# Shaping a nanobody against a bacterial integrase

The starting design is a nanobody of 123 residues that sits against a largely helical surface of its target, a bacterial integrase (possibly a single domain of it). Every structure and every effect on binding described here is a computer model's judgment of the interface, not a measurement.

Target sequence: MAHLTNIKAQGRRYFYVTKYVGKQDFTTKTCKHIYSLGNARIALERLTLWILDNNFIPKELIEIGISIDDIKNWKERVENIIKRYSL

Starting nanobody: EVQLVESGGGLVKPGGSLRLSCAASGFPFDDYDMAWFRQAPGKEREFVSAIFISGGTYYARSVKGRFTISRDNAKNSLYLQMNSLRAEDTAVYYCAAERLLGLTLTRGSFEYWGQGTLVTVSS

Residues are numbered sequentially along each chain, without an antibody numbering scheme.

The nanobody's framework residues Phe37 and Phe47, together with Phe110 of CDR3, gather around target Leu52. In CDR2, Phe52 rests against target Glu45, Ser54 hydrogen bonds to that glutamate, and Tyr58 lies on target Leu49. From CDR3, Leu100 meets target Arg41, Leu44 and Thr48, Leu101 meets target Ile82, and Thr106 meets target Glu76.

## Around the three CDR loops

Step 1 introduces P28D and L105G, and predicted affinity is essentially unchanged. Position 28 in CDR1 makes no lasting contact as either proline or aspartate. In CDR3, Leu105 only grazes target Lys75, so glycine probably has little to lose. The starting design stays.

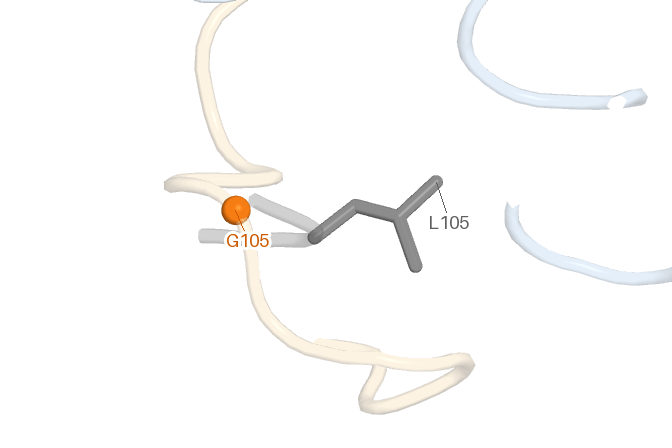
L105G, with the old binder laid onto the new pose; old side chains are gray, new ones orange and target residues blue, though none is near enough to appear here. Here and below, any dashes link polar atoms that lie close in one sampled model; the text follows the consensus of the predictions, so the two can differ.

Step 2 makes G102N and L103R in CDR3, a pair predicted to be harmless but no help. Asparagine gives up the faint contact of Gly102 with target Glu79, and position 103 holds no target residue before or after. Neither mutation is kept.

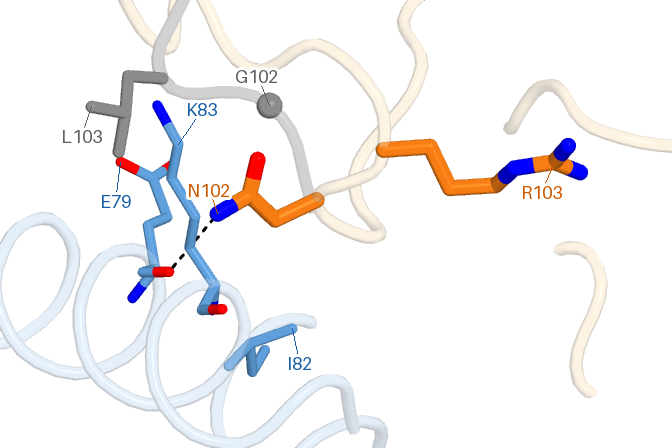
G102N and L103R near target Glu79, Ile82 and Lys83, with the old binder laid onto the new pose.

With Y58E and Y59L in step 3, computed binding goes down. These CDR2 mutations remove the ring lying on target Leu49 and a light touch on target Phe56, and the variant cannot be placed reliably. A glutamate plausibly fits poorly beside a leucine and near the acidic target Glu45.

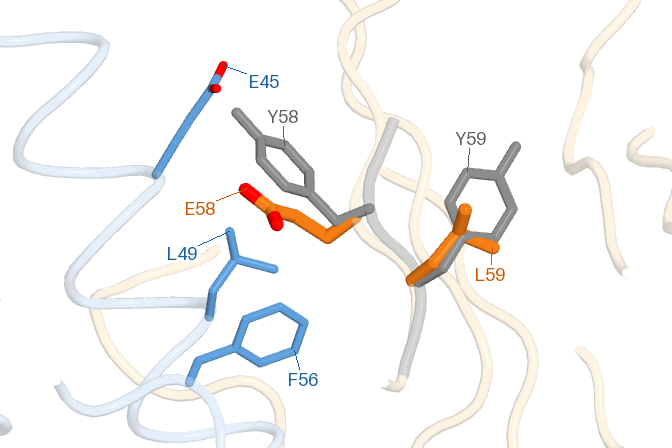
Y58E and Y59L laid onto the earlier pose, with target Glu45, Leu49 and Phe56.

Step 4 combines D33N and G102K, and predicted affinity increases. Position 33 in CDR1 has no stable contact either way. Where glycine brushed target Glu79, Lys102 makes a backbone hydrogen bond to target Lys83, although it also approaches the like charge of target Lys75. Elsewhere, binder Tyr58 settles against target Glu45. The new contacts may explain the gain, as may a more positive binder facing several glutamates. Both mutations enter the best design so far.

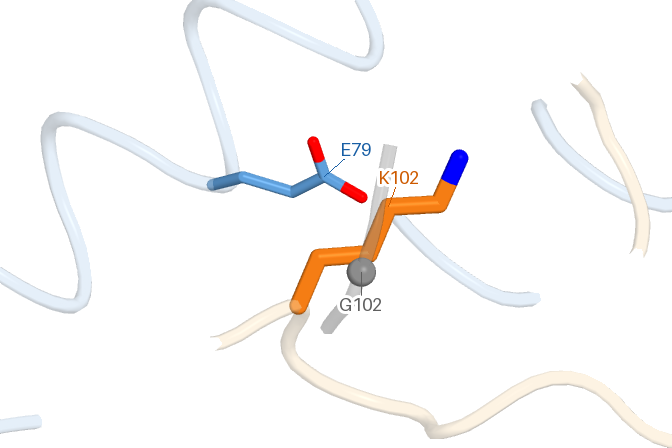
G102K beside target Glu79.

## CDR2 and CDR3 along the target helices

Step 5 tries S54Y and L101D, and the modelled interface deteriorates sharply. Tyrosine replaces the small serine bonded to target Glu45, while aspartate replaces the leucine against target Ile82. No dependable pose emerges, but crowding at the first site and a charge against a hydrophobic surface at the second are both plausible costs.

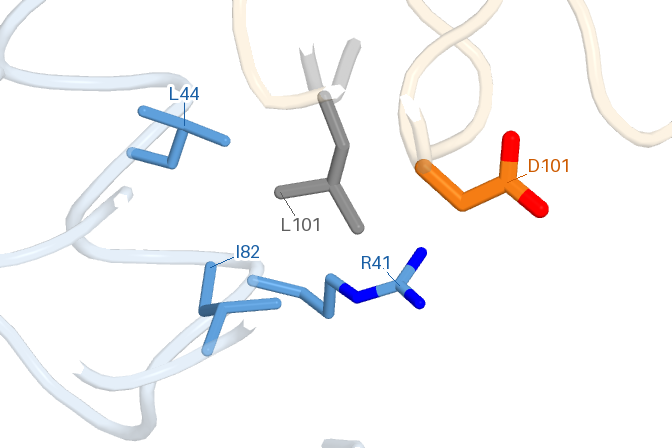
L101D among target Arg41, Leu44 and Ile82.

S54K and Y58V, in step 6, are predicted to be very harmful. In the best design so far, both original residues hydrogen bond to target Glu45, and Tyr58 also covers target Leu49 and Phe56. The variant's placement is uncertain. Lysine could in principle pair with a glutamate, but valine offers neither the reach nor the hydroxyl of tyrosine.

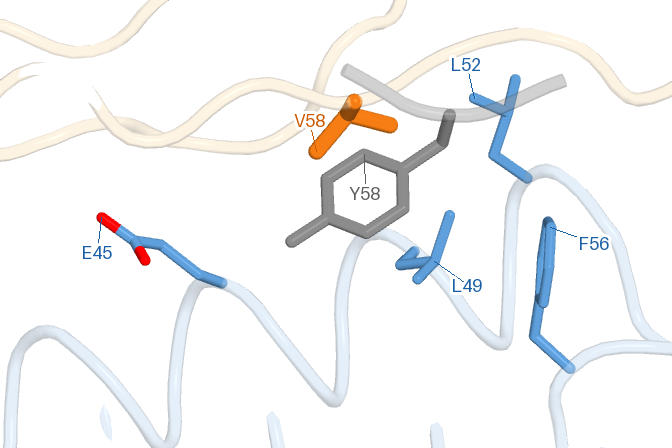
Y58V with target Glu45, Leu49, Leu52 and Phe56.

In step 7, G56K and K102E send computed binding far down. Binder Gly56 lies just within reach of target Glu45, perhaps leaving too little room for lysine. Glutamate at 102 replaces the residue bonded to target Lys83 and might be repelled by target Glu79. Without a trustworthy pose, either explanation is possible.

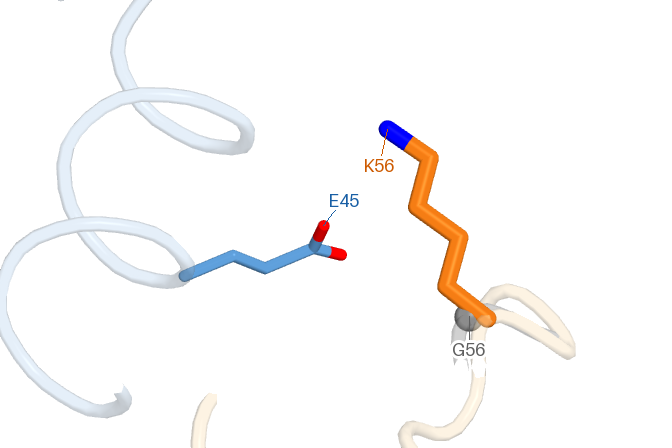
G56K beside target Glu45.

Step 8 pairs A50W with Y58M, and the nanobody is much less likely to bind, by the model. Ala50 in CDR2 lightly touches target Leu52, where three binder phenylalanines already gather, so tryptophan may not fit. Methionine is hydrophobic but lacks the hydroxyl that Tyr58 offers target Glu45. The new contacts are unresolved.

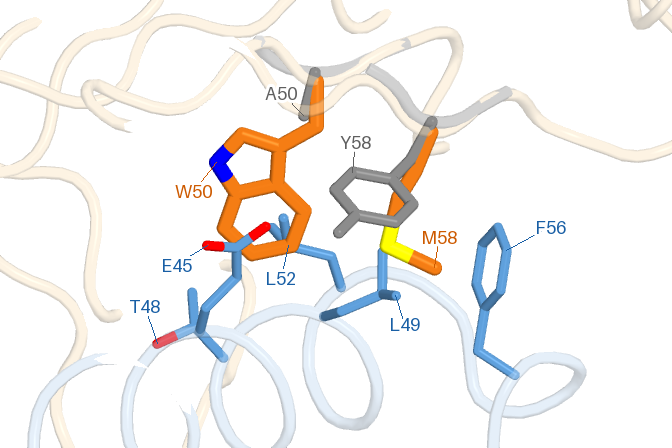
A50W and Y58M laid onto the earlier pose, with target Glu45, Thr48, Leu49, Leu52 and Phe56.

Step 9 brings Y58H and L101Y, and predicted affinity decreases. Histidine retains a ring, but may be too short and polar to span target Glu45, Leu49 and Phe56. Tyrosine is bulkier than the leucine it replaces against target Ile82. The model settles on no clear arrangement that would separate these effects.

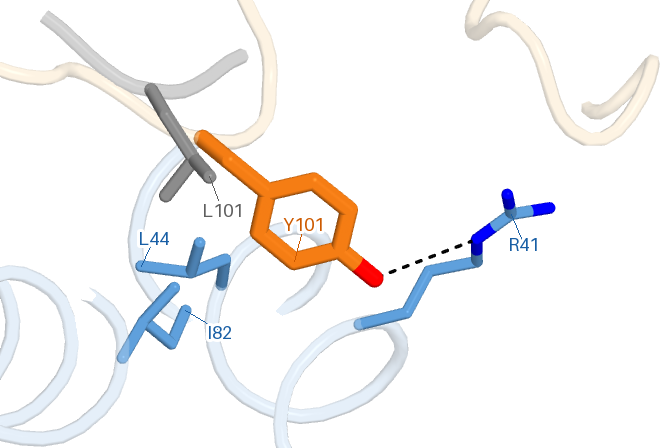
L101Y near target Arg41, Leu44 and Ile82.

After I53K and S54N in step 10, the modelled interface deteriorates badly. Binder Ile53 skims target Arg41, so lysine could bring two positive charges together. Asparagine can donate hydrogen bonds, yet may not match the geometry of Ser54 at target Glu45. The variant has no reliable pose.

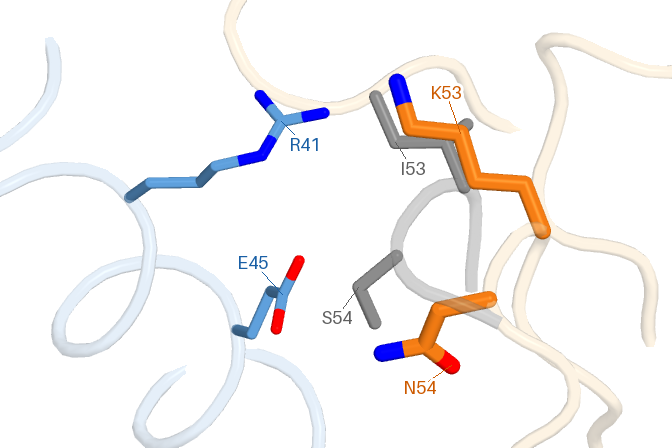
I53K and S54N with target Arg41 and Glu45.

Step 11 makes I53V and G56T, which are predicted to be harmful. The original residues make only glancing contacts, with target Arg41 and Glu45 respectively, and the new ones cannot be placed with confidence. Contacts explain little here, though a branched threonine might strain a loop shape that glycine allows.

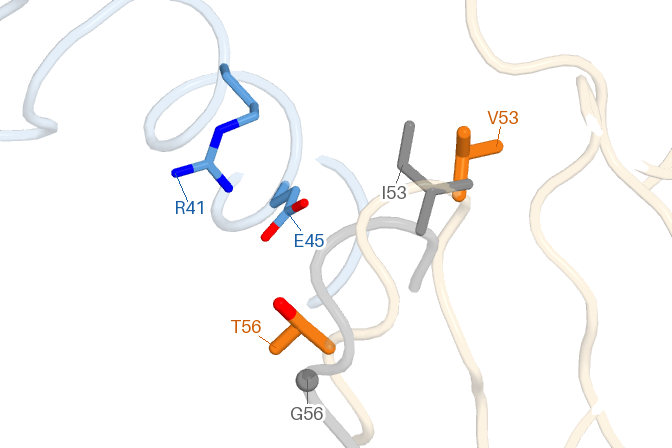
I53V and G56T with target Arg41 and Glu45.

Step 12 changes CDR3 with R99G and R107V, and computed binding drops steeply. Neither arginine has a persistent target contact in the best design so far, and the variant's pose is uncertain, so contacts do not account for the loss. Altered loop shape or the removal of two positive charges might.

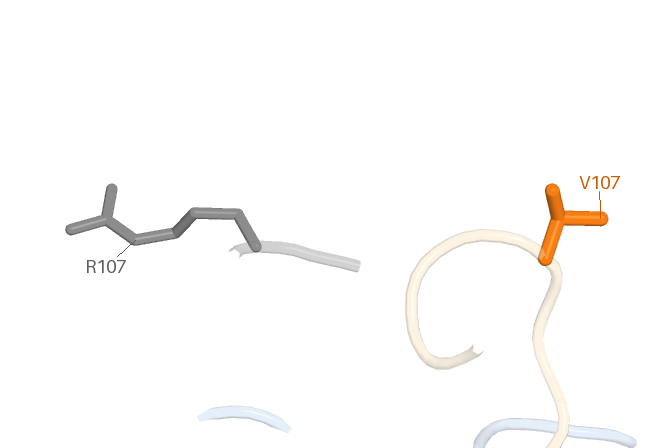
R107V laid onto the earlier pose, with no target residue close enough to draw.

F52L and Y58F make up step 13, and predicted affinity decreases greatly. Binder Phe52 spreads across target Glu45, Thr48 and Leu49, a surface leucine may cover less well. Phenylalanine at 58 keeps the ring but cannot hydrogen bond to target Glu45. No firm pose results, a reminder that even conservative mutations can remove useful features.

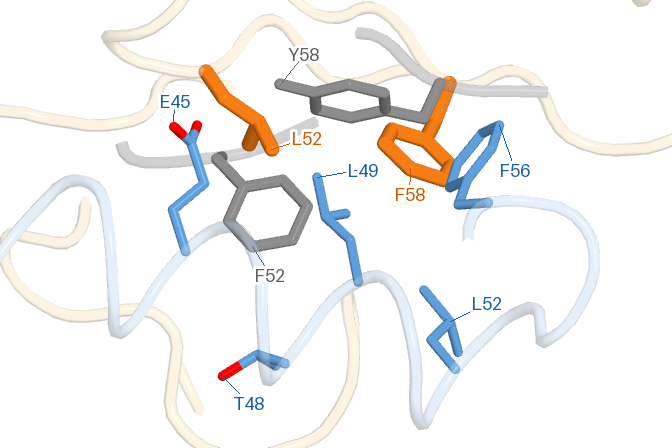
F52L and Y58F facing target Glu45, Thr48, Leu49, Leu52 and Phe56.

In step 14, Y58V and E98N leave the design far less likely to bind, by the model. Besides removing the tyrosine, the pair takes away the charge with which Glu98 in CDR3 forms a salt bridge to target Lys75. Any relief of repulsion from nearby target Glu79 apparently fails to compensate, although the new contacts are unknown.

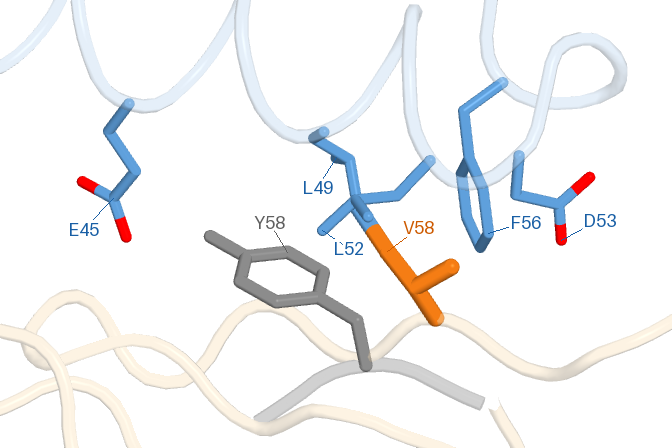
Y58V with target Glu45, Leu49, Leu52, Asp53 and Phe56.

Step 15 tests F52R and Y58H, and the pair is predicted to be strongly harmful. Both aromatic residues over target Leu49 give way to more polar ones, and the model finds no convincing placement. Arginine could pair with target Glu45, but hydrophobic coverage seems to matter more. The design from step 4 remains the best so far.

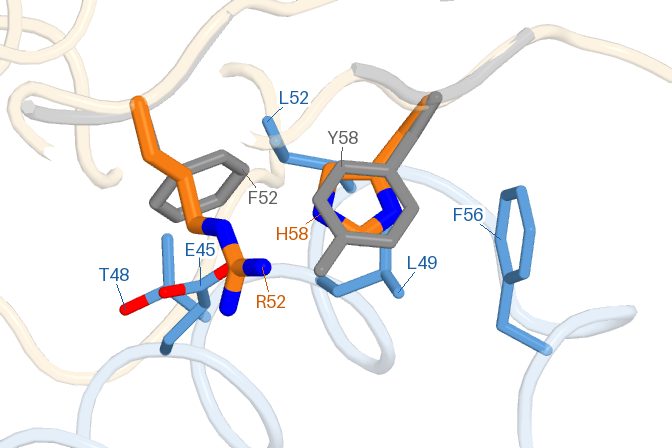
F52R and Y58H laid onto the earlier pose, with target Glu45, Thr48, Leu49, Leu52 and Phe56.

## The edges of the CDR2 and CDR3 contacts

Step 16 introduces Y59A and L105G, and the modelled interface improves. Alanine grazes target Phe56 just as Tyr59 did, and position 105 has no lasting contact before or after, so the contacts offer no explanation. L105G also appeared in the neutral step 1, but with a different partner and background, so neither mutation can take sole credit. Both are carried forward.

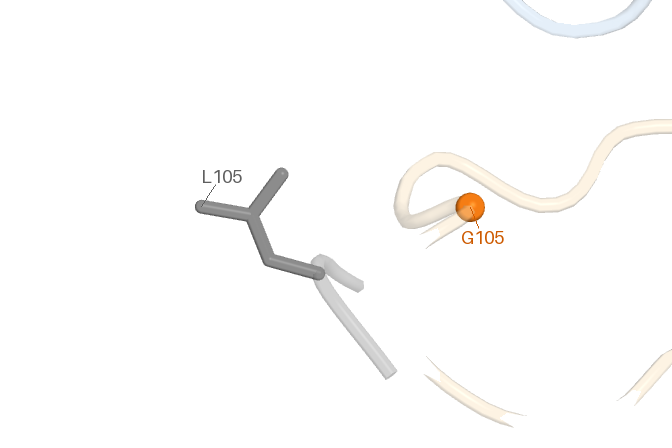
L105G, with the old binder laid onto the new pose and no target residue near enough to draw.

With L101F and K102S in step 17, computed binding goes down. Leu101 rests against target Glu79 and Ile82; phenylalanine keeps the isoleucine but trades the glutamate for target Arg41 and Leu44. Serine loses the slight contact of Lys102 with target Glu79. Letting go of that glutamate may outweigh the new packing, and the pair is dropped.

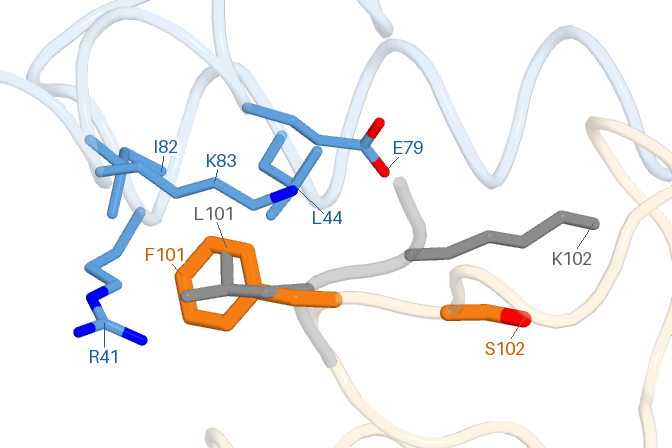
L101F and K102S among target Arg41, Leu44, Glu79, Ile82 and Lys83.

Step 18 combines G56S and R99G, and predicted affinity increases greatly. Where Gly56 merely brushed target Glu45, Ser56 hydrogen bonds to it. That bond is a plausible contributor, and unbranched serine may fit where lysine and threonine did not. Position 99 has no stable contact either way, but glycine could help through loop shape. Its presence here also suggests that the loss in step 12 depended on R107V or on that earlier background. Both mutations are kept.

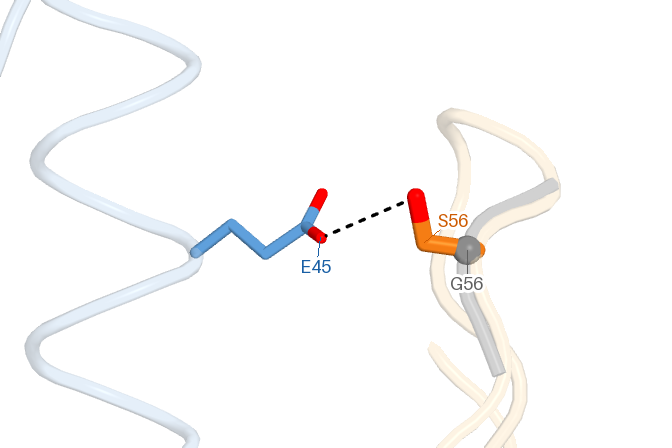
G56S beside target Glu45.

## The whole interface

The best design overall comes from step 18 and carries D33N, G56S, Y59A, R99G, G102K and L105G. Its interface is modelled with confidence, and its predicted binding is far better than that of the start.

Final nanobody: EVQLVESGGGLVKPGGSLRLSCAASGFPFDDYNMAWFRQAPGKEREFVSAIFISGSTYAARSVKGRFTISRDNAKNSLYLQMNSLRAEDTAVYYCAAEGLLKLTGTRGSFEYWGQGTLVTVSS

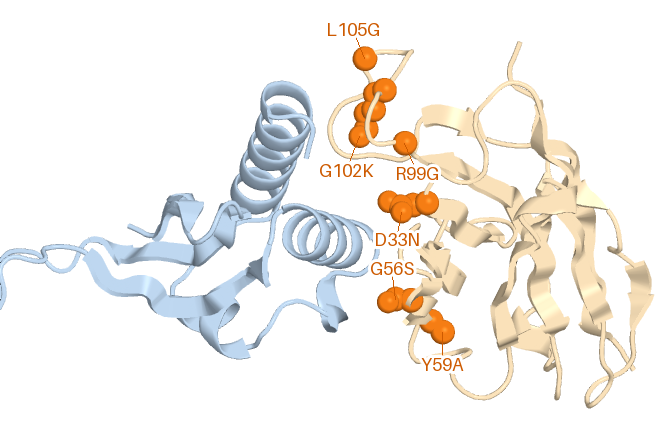
The final complex, with the target pale blue, the binder pale orange and side chains that differ from the start as orange spheres.

The predictions favor a binder that surrounds target Glu45 with hydroxyl groups: small serines at 54 and 56, and tyrosine at 58. They also favor aromatic cover for the neighboring hydrophobic patch, with Phe52 and Tyr58 over target Leu49. Binder Phe37, Phe47 and Phe110 on target Leu52, and Leu100 on target Leu44, persist from start to finish, though they are never mutated.

Charged side chains complete the final modelled interface. Binder Glu98 pairs with target Lys75, Arg107 pairs with target Glu76 and hydrogen bonds to target Asn73, and Arg61 hydrogen bonds to target Asn55.

Because the mutations come in pairs, advice on single positions is tentative. Still, the predictions favor keeping Leu101 and Lys102, and they disfavor replacing Phe52 or Tyr58, placing bulky or positive side chains at binder positions 50, 54 and 56, or removing the charges at 98 and 107.